The target is a bacterial ubiquitin Mut7-C domain-containing protein.

Target sequence: MVIRVKLYALLDKYLPDGSIKNEVDLTVTEGMTPTAVIAKLNMPPEICHLVLINGVYVAPSERDNVQLTEGDALAIWPPVAGGR

Starting binder sequence: SGRPKVSYEEVDRLLKAMRRVRIEVIRELAEKYGYRDLIREEVVREFKRRVRRRLGLEPKYDFLIEYVASIAWELYEPRREKLSLEEFLRFLEQ

Every structure and every effect on binding described here is computed, not measured in an experiment.

Binder Lys5, in the N-terminal loop, rests against target Gly55. Binder Arg19, in helix 1, touches target Val80 and Arg84 and hydrogen-bonds to the backbone of Gly83 and Arg84. What happens when K5L and R19Q are made together?

Prediction: The pair underperforms in silico, and the starting design remains the incumbent, the best so far. No reliable bound arrangement emerges. Shortening residue 19 might cost its hydrogen bonds, but the effects of the two mutations cannot be separated.

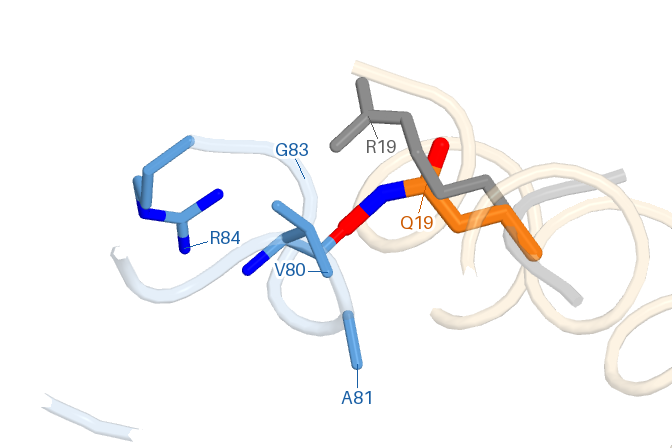
R19Q is shown near target Val80, Ala81, Gly83 and Arg84, with the old side chain gray, the new one orange and target residues blue. These views use one predicted model apiece and draw its polar contacts as dashes; a bond that most other predictions lack is treated as absent in the text.

Binder Pro4, in the same loop as Lys5, only grazes target Gly55 and Val56. How does P4A fare?

Prediction: It is predicted to be tolerated, with no gain, and is not kept. Ala4 still brushes target Gly55, and binder Val6 now meets target Leu52. The proline ring seems to contribute little here.

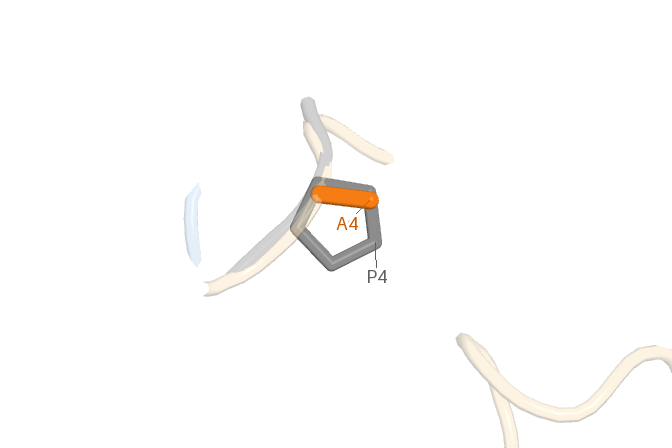
P4A is shown with no target residue near enough to draw.

Binder Arg3, also in this loop, lies against target Tyr57, hydrogen-bonds to its backbone and forms a salt bridge with target Glu62. What does R3P do?

Prediction: This design is a poorer predicted binder and is dropped. It cannot be placed on the target with confidence. Proline is short, rigid and unable to donate a hydrogen bond, so it plausibly replaces little of what arginine offers.

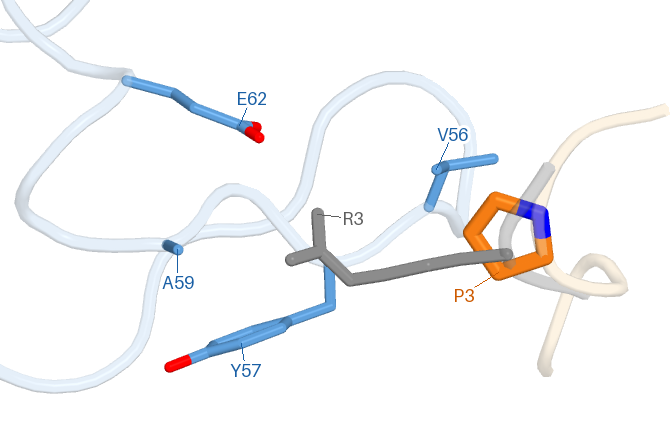
R3P is shown with target Val56, Tyr57, Ala59 and Glu62.

Binder Tyr8, in helix 1, contacts target Lys6, Leu52, Gly55, Ala73, Ala75 and Trp77, and hydrogen-bonds to the backbone of Asn54, Gly55 and Ala73. What follows from combining Y8L with K5W, at the loop position beside target Gly55?

Prediction: The result is a predicted loss, and the incumbent stands. The modelled complex is too uncertain to supply contacts. Leucine lacks tyrosine's hydroxyl, and tryptophan adds bulk to the loop; either or both could be responsible.

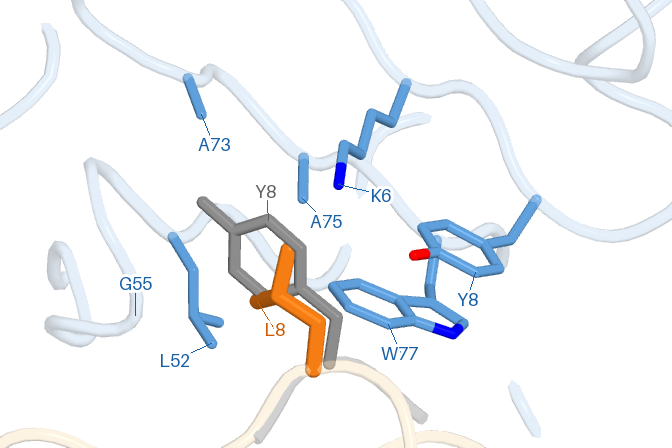
Y8L appears among target Lys6, Tyr8, Leu52, Gly55, Ala73, Ala75 and Trp77.

Binder Asp12, in helix 1, touches target Tyr8 and Trp77 and hydrogen-bonds to the latter. Binder Phe63, in helix 4, sits against target Leu50 and Tyr57. How does a design with D12L and F63I compare?

Prediction: It is predicted to bind more weakly and is set aside, with no dependable binding mode to inspect. Leucine's side chain cannot accept a hydrogen bond, and isoleucine lacks phenylalanine's broad ring, so both mutations are suspects.

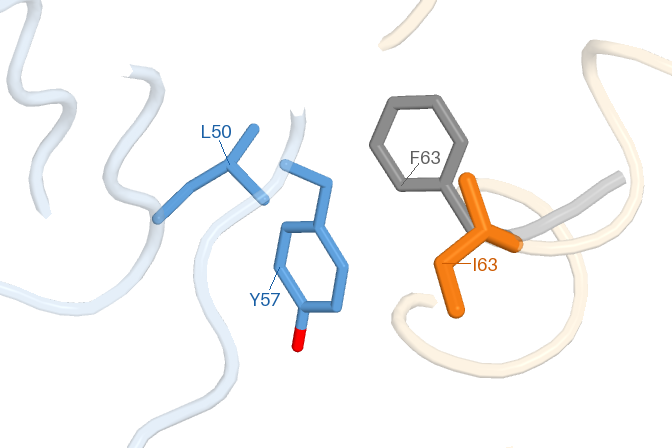
F63I is shown with target Leu50 and Tyr57, the variant overlaid on the earlier design's pose.

Binder Ile26, in helix 1, makes no lasting contact with the target. Does I26F change anything?

Prediction: Computed binding is about the same, so Ile26 stays. Phenylalanine finds no steady partner on the target either, which suggests that this position lies outside the interface.

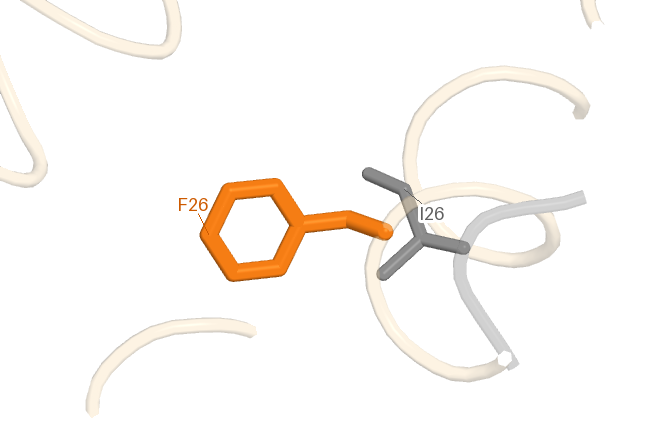
I26F appears without target residues, none being close enough.

Binder Arg3 still engages target Tyr57 and Glu62. What is the effect of R3L?

Prediction: The mutation is predicted to be damaging and is discarded. No trustworthy complex is obtained. Leucine does not restrict the backbone as proline does, so the shared problem may be a side chain with too little reach or polarity for this site.

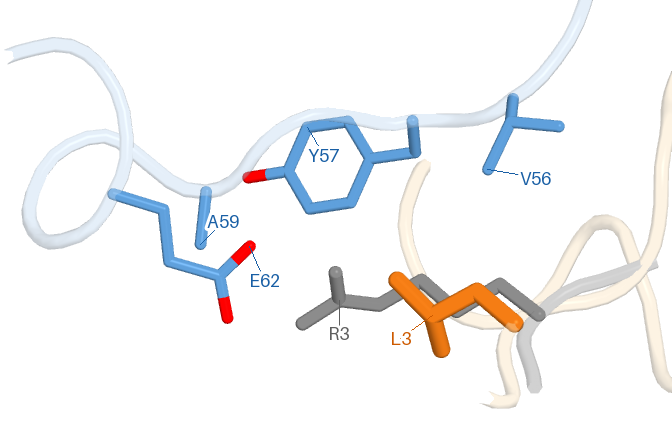
R3L is drawn beside target Val56, Tyr57, Ala59 and Glu62.

Binder Arg22, in helix 1, makes only glancing contact with Val80 and Ala81 in the target's C-terminal loop. What comes of R22Y?

Prediction: This design outperforms the incumbent in silico and replaces it. Tyr22 settles against target Ala81. A flat aromatic ring probably suits this nonpolar stretch better than a flexible, charged side chain does.

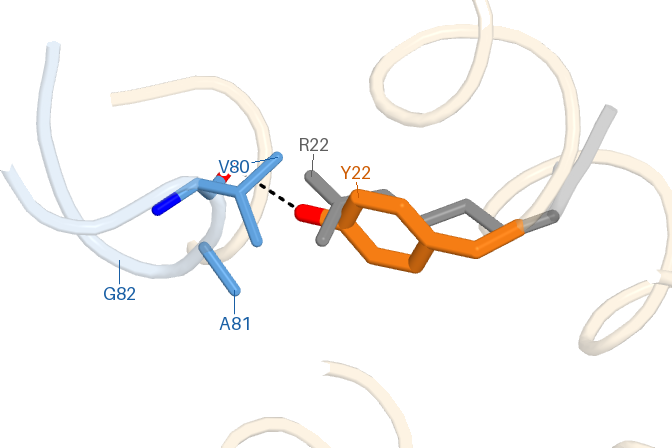
R22Y is shown with target Val80, Ala81 and Gly82.

In the new incumbent, binder Ile71 of helix 4 scarcely reaches target His49 and Ala81. How does I71E perform?

Prediction: It brings a predicted gain and is carried forward with R22Y. Glu71 makes fuller contact with target His49, although binder Leu15 loses touch with target Leu50. A carboxylate is plausibly a better partner than a hydrocarbon for histidine's polar ring.

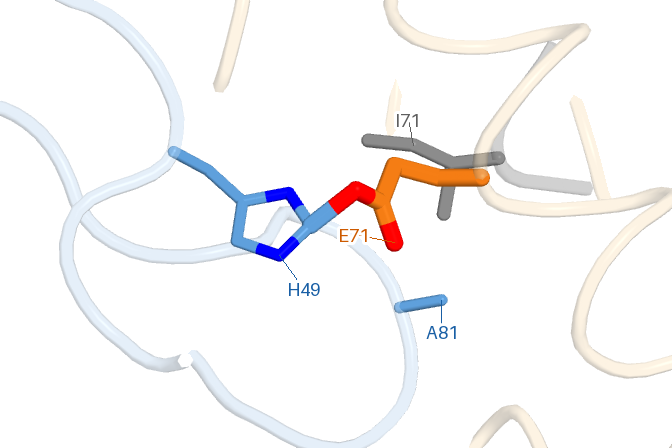
I71E is drawn next to target His49 and Ala81.

Binder Phe63 now lies against target Leu50, Leu52 and Tyr57. What does F63N do?

Prediction: The predicted loss is large, and Phe63 is retained. Asn63 keeps contact with target Tyr57 but reaches neither leucine. Because this mutation stands alone, it suggests that the patch needs a large hydrophobic side chain, for which a small polar amide is a poor substitute.

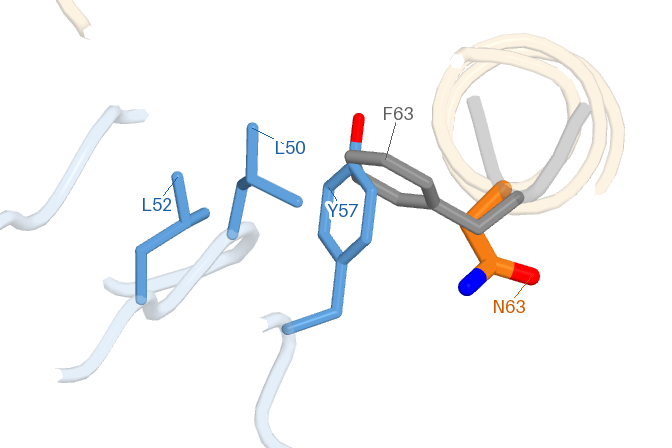
F63N appears with target Leu50, Leu52 and Tyr57.

Binder Tyr8 currently touches target Lys6, Leu52, Gly55, Ala75 and Trp77, with a hydrogen bond to the Gly55 backbone. What is the outcome of Y8D?

Prediction: The design is predicted to bind more tightly and becomes the incumbent. Asp8 contacts target Lys6, Tyr8, Ala75 and Trp77 and forms a salt bridge with Lys6. Binder Glu9 also pairs with that lysine and hydrogen-bonds to target Tyr8, while binder Val6 gains packing against target Gly55. Meanwhile, binder Phe63 loses target Leu50 and Leu52, and binder Leu64 loses Leu50. The charge pairing apparently outweighs those losses: a residue with many contacts need not be the best match for its site.

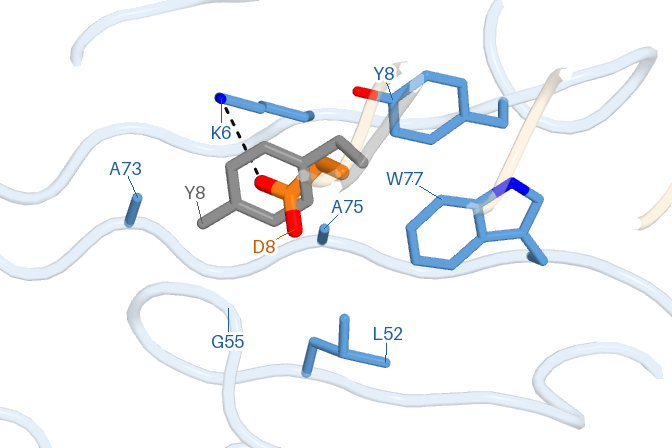
Y8D is shown among target Lys6, Tyr8, Leu52, Gly55, Ala73, Ala75 and Trp77.

Binder Asp12 still meets target Tyr8 and hydrogen-bonds to target Trp77, while binder Arg19 now touches target Val80 and bonds to its backbone. How do D12I and R19Y fare together?

Prediction: They give a far poorer predicted binder, and neither is kept. Both new side chains touch the same partners as before, but without the hydrogen bonds. The salt bridge from binder Glu9 to target Lys6 also disappears, along with some nearby packing. Binder Asp8 gains a hydrogen bond to target Tyr8, and binder Phe63 regains target Leu52. Lost polar pairing is a likely cause, though neither mutation can be singled out.

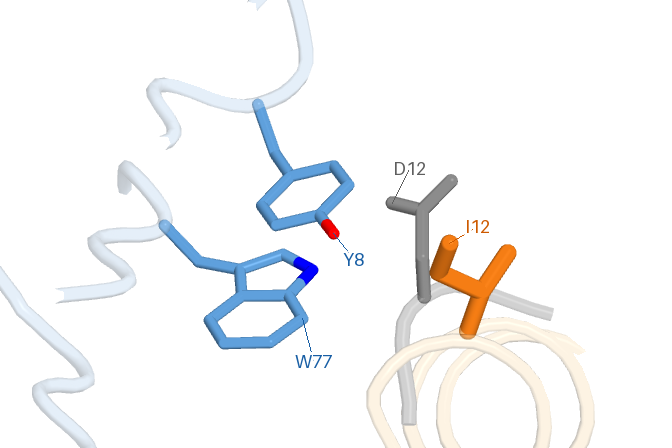
D12I is drawn with target Tyr8 and Trp77.

Neither binder Glu58, in a loop, nor binder Ala72, in helix 4, touches the target consistently. What results from E58G with A72I?

Prediction: The pair is predicted to be advantageous, and both mutations enter the incumbent. Neither new residue makes steady target contact. Elsewhere, binder Tyr67 gains target Val80 and binder Glu71 gains target His49, while binder Arg19 lets go of Val80 and binder Val6 loses its packing against target Gly55. These contacts do not clearly explain the gain. A subtle repositioning of helix 4 is possible, but credit cannot be divided between the mutations.

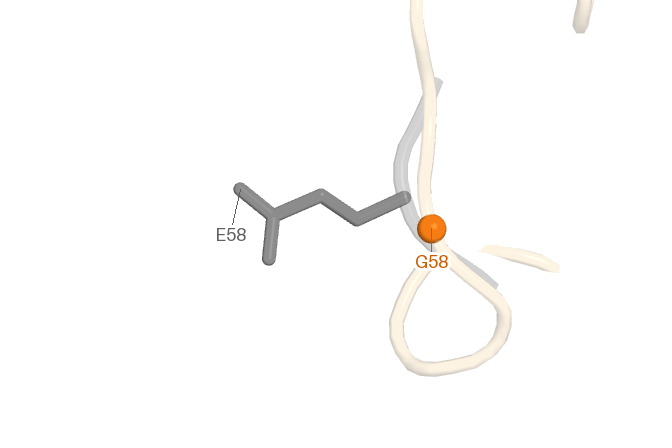
E58G is shown with no target residue within drawing distance.

Binder Asp8 touches target Lys6, Tyr8, Ala75 and Trp77 and is salt-bridged to Lys6. What does D8N do?

Prediction: It underperforms in silico, so Asp8 stays. Asn8 retains only target Tyr8 and Trp77, and binder Glu9 also loses its salt bridge to target Lys6. New hydrogen bonds from binder Arg19 and Tyr22 to the target's Val80 backbone do not compensate. Asparagine is nearly aspartate's size but neutral, which points to negative charge as the useful feature.

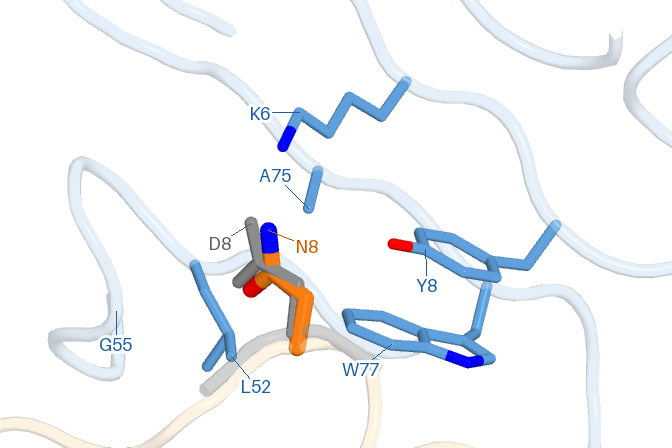
D8N appears with target Lys6, Tyr8, Leu52, Gly55, Ala75 and Trp77.

In helix 4, binder Phe63 now contacts target Leu52 and Tyr57, and binder Leu75 contacts target Ala81. How does F63W with L75F compare?

Prediction: Modelled binding is essentially unchanged, and so is the incumbent. Trp63 adds target Leu50, and Phe75 adds target Gly82. Binder Tyr67 trades target Val80 for Tyr57 and hydrogen bonds to the backbone of His49 and Leu50, while binder Arg3 loses target Val56. There seems to be room for larger rings, but in this pairing the extra contacts yield no net benefit.

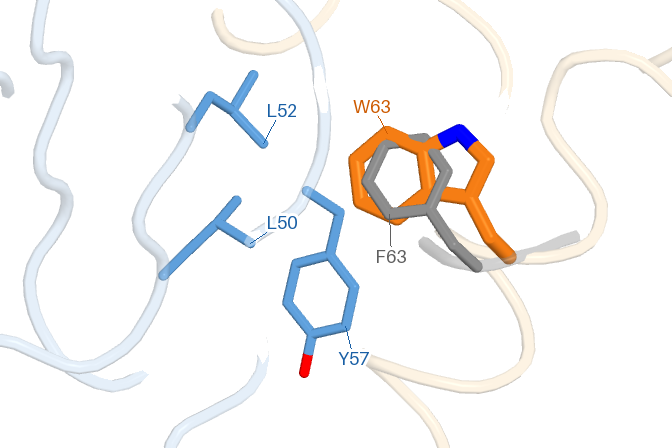
F63W is shown against target Leu50, Leu52 and Tyr57.

Binder Lys5 runs alongside target Gly55 and Val56. What is the effect of K5Y?

Prediction: Weaker binding is predicted, and lysine is retained. Tyr5 touches target Asn54 and Gly55 but not Val56, while binder Val6 regains packing against Gly55. A slender, flexible, charged side chain may fit this loop better. That agrees with the designs containing K5L and K5W, although each carries a second mutation.

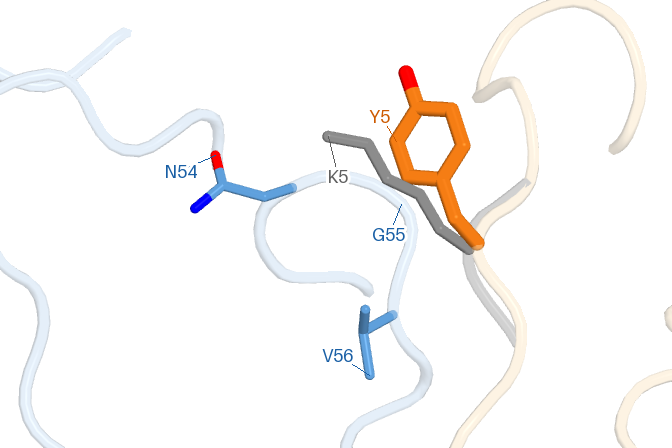
K5Y is drawn beside target Asn54, Gly55 and Val56.

Binder Val6, in the N-terminal loop, shares a backbone-to-backbone hydrogen bond with target Gly55. What happens with V6M?

Prediction: This is a predicted loss, and valine stays. Met6 preserves the backbone bond and reaches target Leu52. Farther away, binder Glu71 loses a hydrogen bond to target His49, binder Tyr67 exchanges target Val80 for a bond to the His49 backbone, and binder Leu15 and Arg19 pick up Val80. The longer side chain may shift how the whole binder sits, at a cost greater than the added contacts repay.

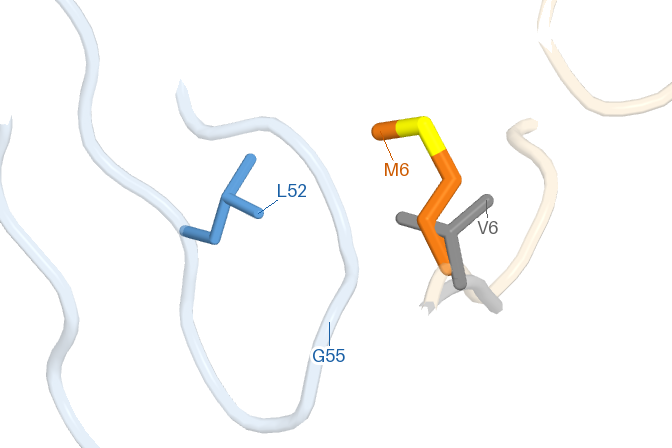
V6M appears with target Leu52 and Gly55.

Binder Arg3 now rests on target Val56, hydrogen-bonds to the target's Tyr57 backbone and pairs with target Glu62. How does R3Y fare?

Prediction: It is predicted to be tolerated but does not displace the incumbent. Tyr3 lies against target Tyr57, with neither the hydrogen bond nor the salt bridge. Aromatic packing may compensate in a way that proline and leucine cannot, although those mutations are tested in the starting design. The salt bridge therefore appears replaceable.

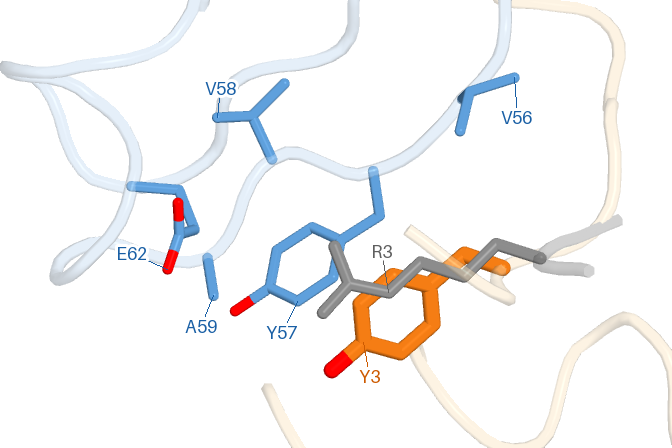
R3Y is shown with target Val56, Tyr57, Val58, Ala59 and Glu62.

The best design overall carries Y8D, R22Y, E58G, I71E and A72I. It is a far better predicted binder than the starting design, and its interface is modelled with confidence.

Final binder sequence: SGRPKVSDEEVDRLLKAMRRVYIEVIRELAEKYGYRDLIREEVVREFKRRVRRRLGLGPKYDFLIEYVASEIWELYEPRREKLSLEEFLRFLEQ

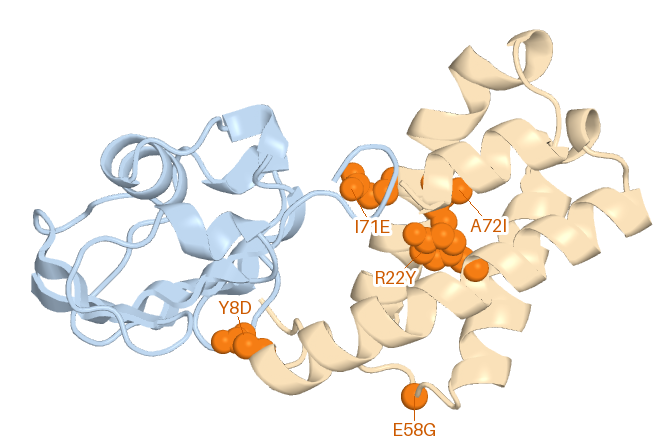
The whole final complex is shown with the target pale blue, the binder pale orange and the side chains that differ from the start as orange spheres.

Against this target, the predictions favor an acidic face on binder helix 1. Binder Asp8 and Glu9 pair with target Lys6, even though Glu9 lies near the like-charged target Glu23, and the case for negative charge is clearest at position 8. Binder Asp12 hydrogen-bonds to target Trp77, while the nonpolar binder residues Val11 and Leu15 pack against that ring.

They also favor a large aromatic residue at binder position 63, facing target Leu52 and Tyr57, and glutamate at position 71, facing target His49. The target's C-terminal loop, from Val80 to Gly82, is covered mostly by aromatic and aliphatic binder side chains: Tyr22, Tyr67, Val68, Leu75 and Phe91. In the binder's N-terminal loop, the favored residues are arginine or tyrosine at position 3, lysine at 5 and valine at 6, whose backbone bonds to target Gly55. Binder Gly58 and Ile72 help as a pair, apparently indirectly.

The predictions disfavor proline or leucine at binder position 3, tyrosine at 5, methionine at 6, and asparagine at 8 or 63. Hydrophobic replacements for binder Asp12 also warrant caution, although they appear only alongside other mutations.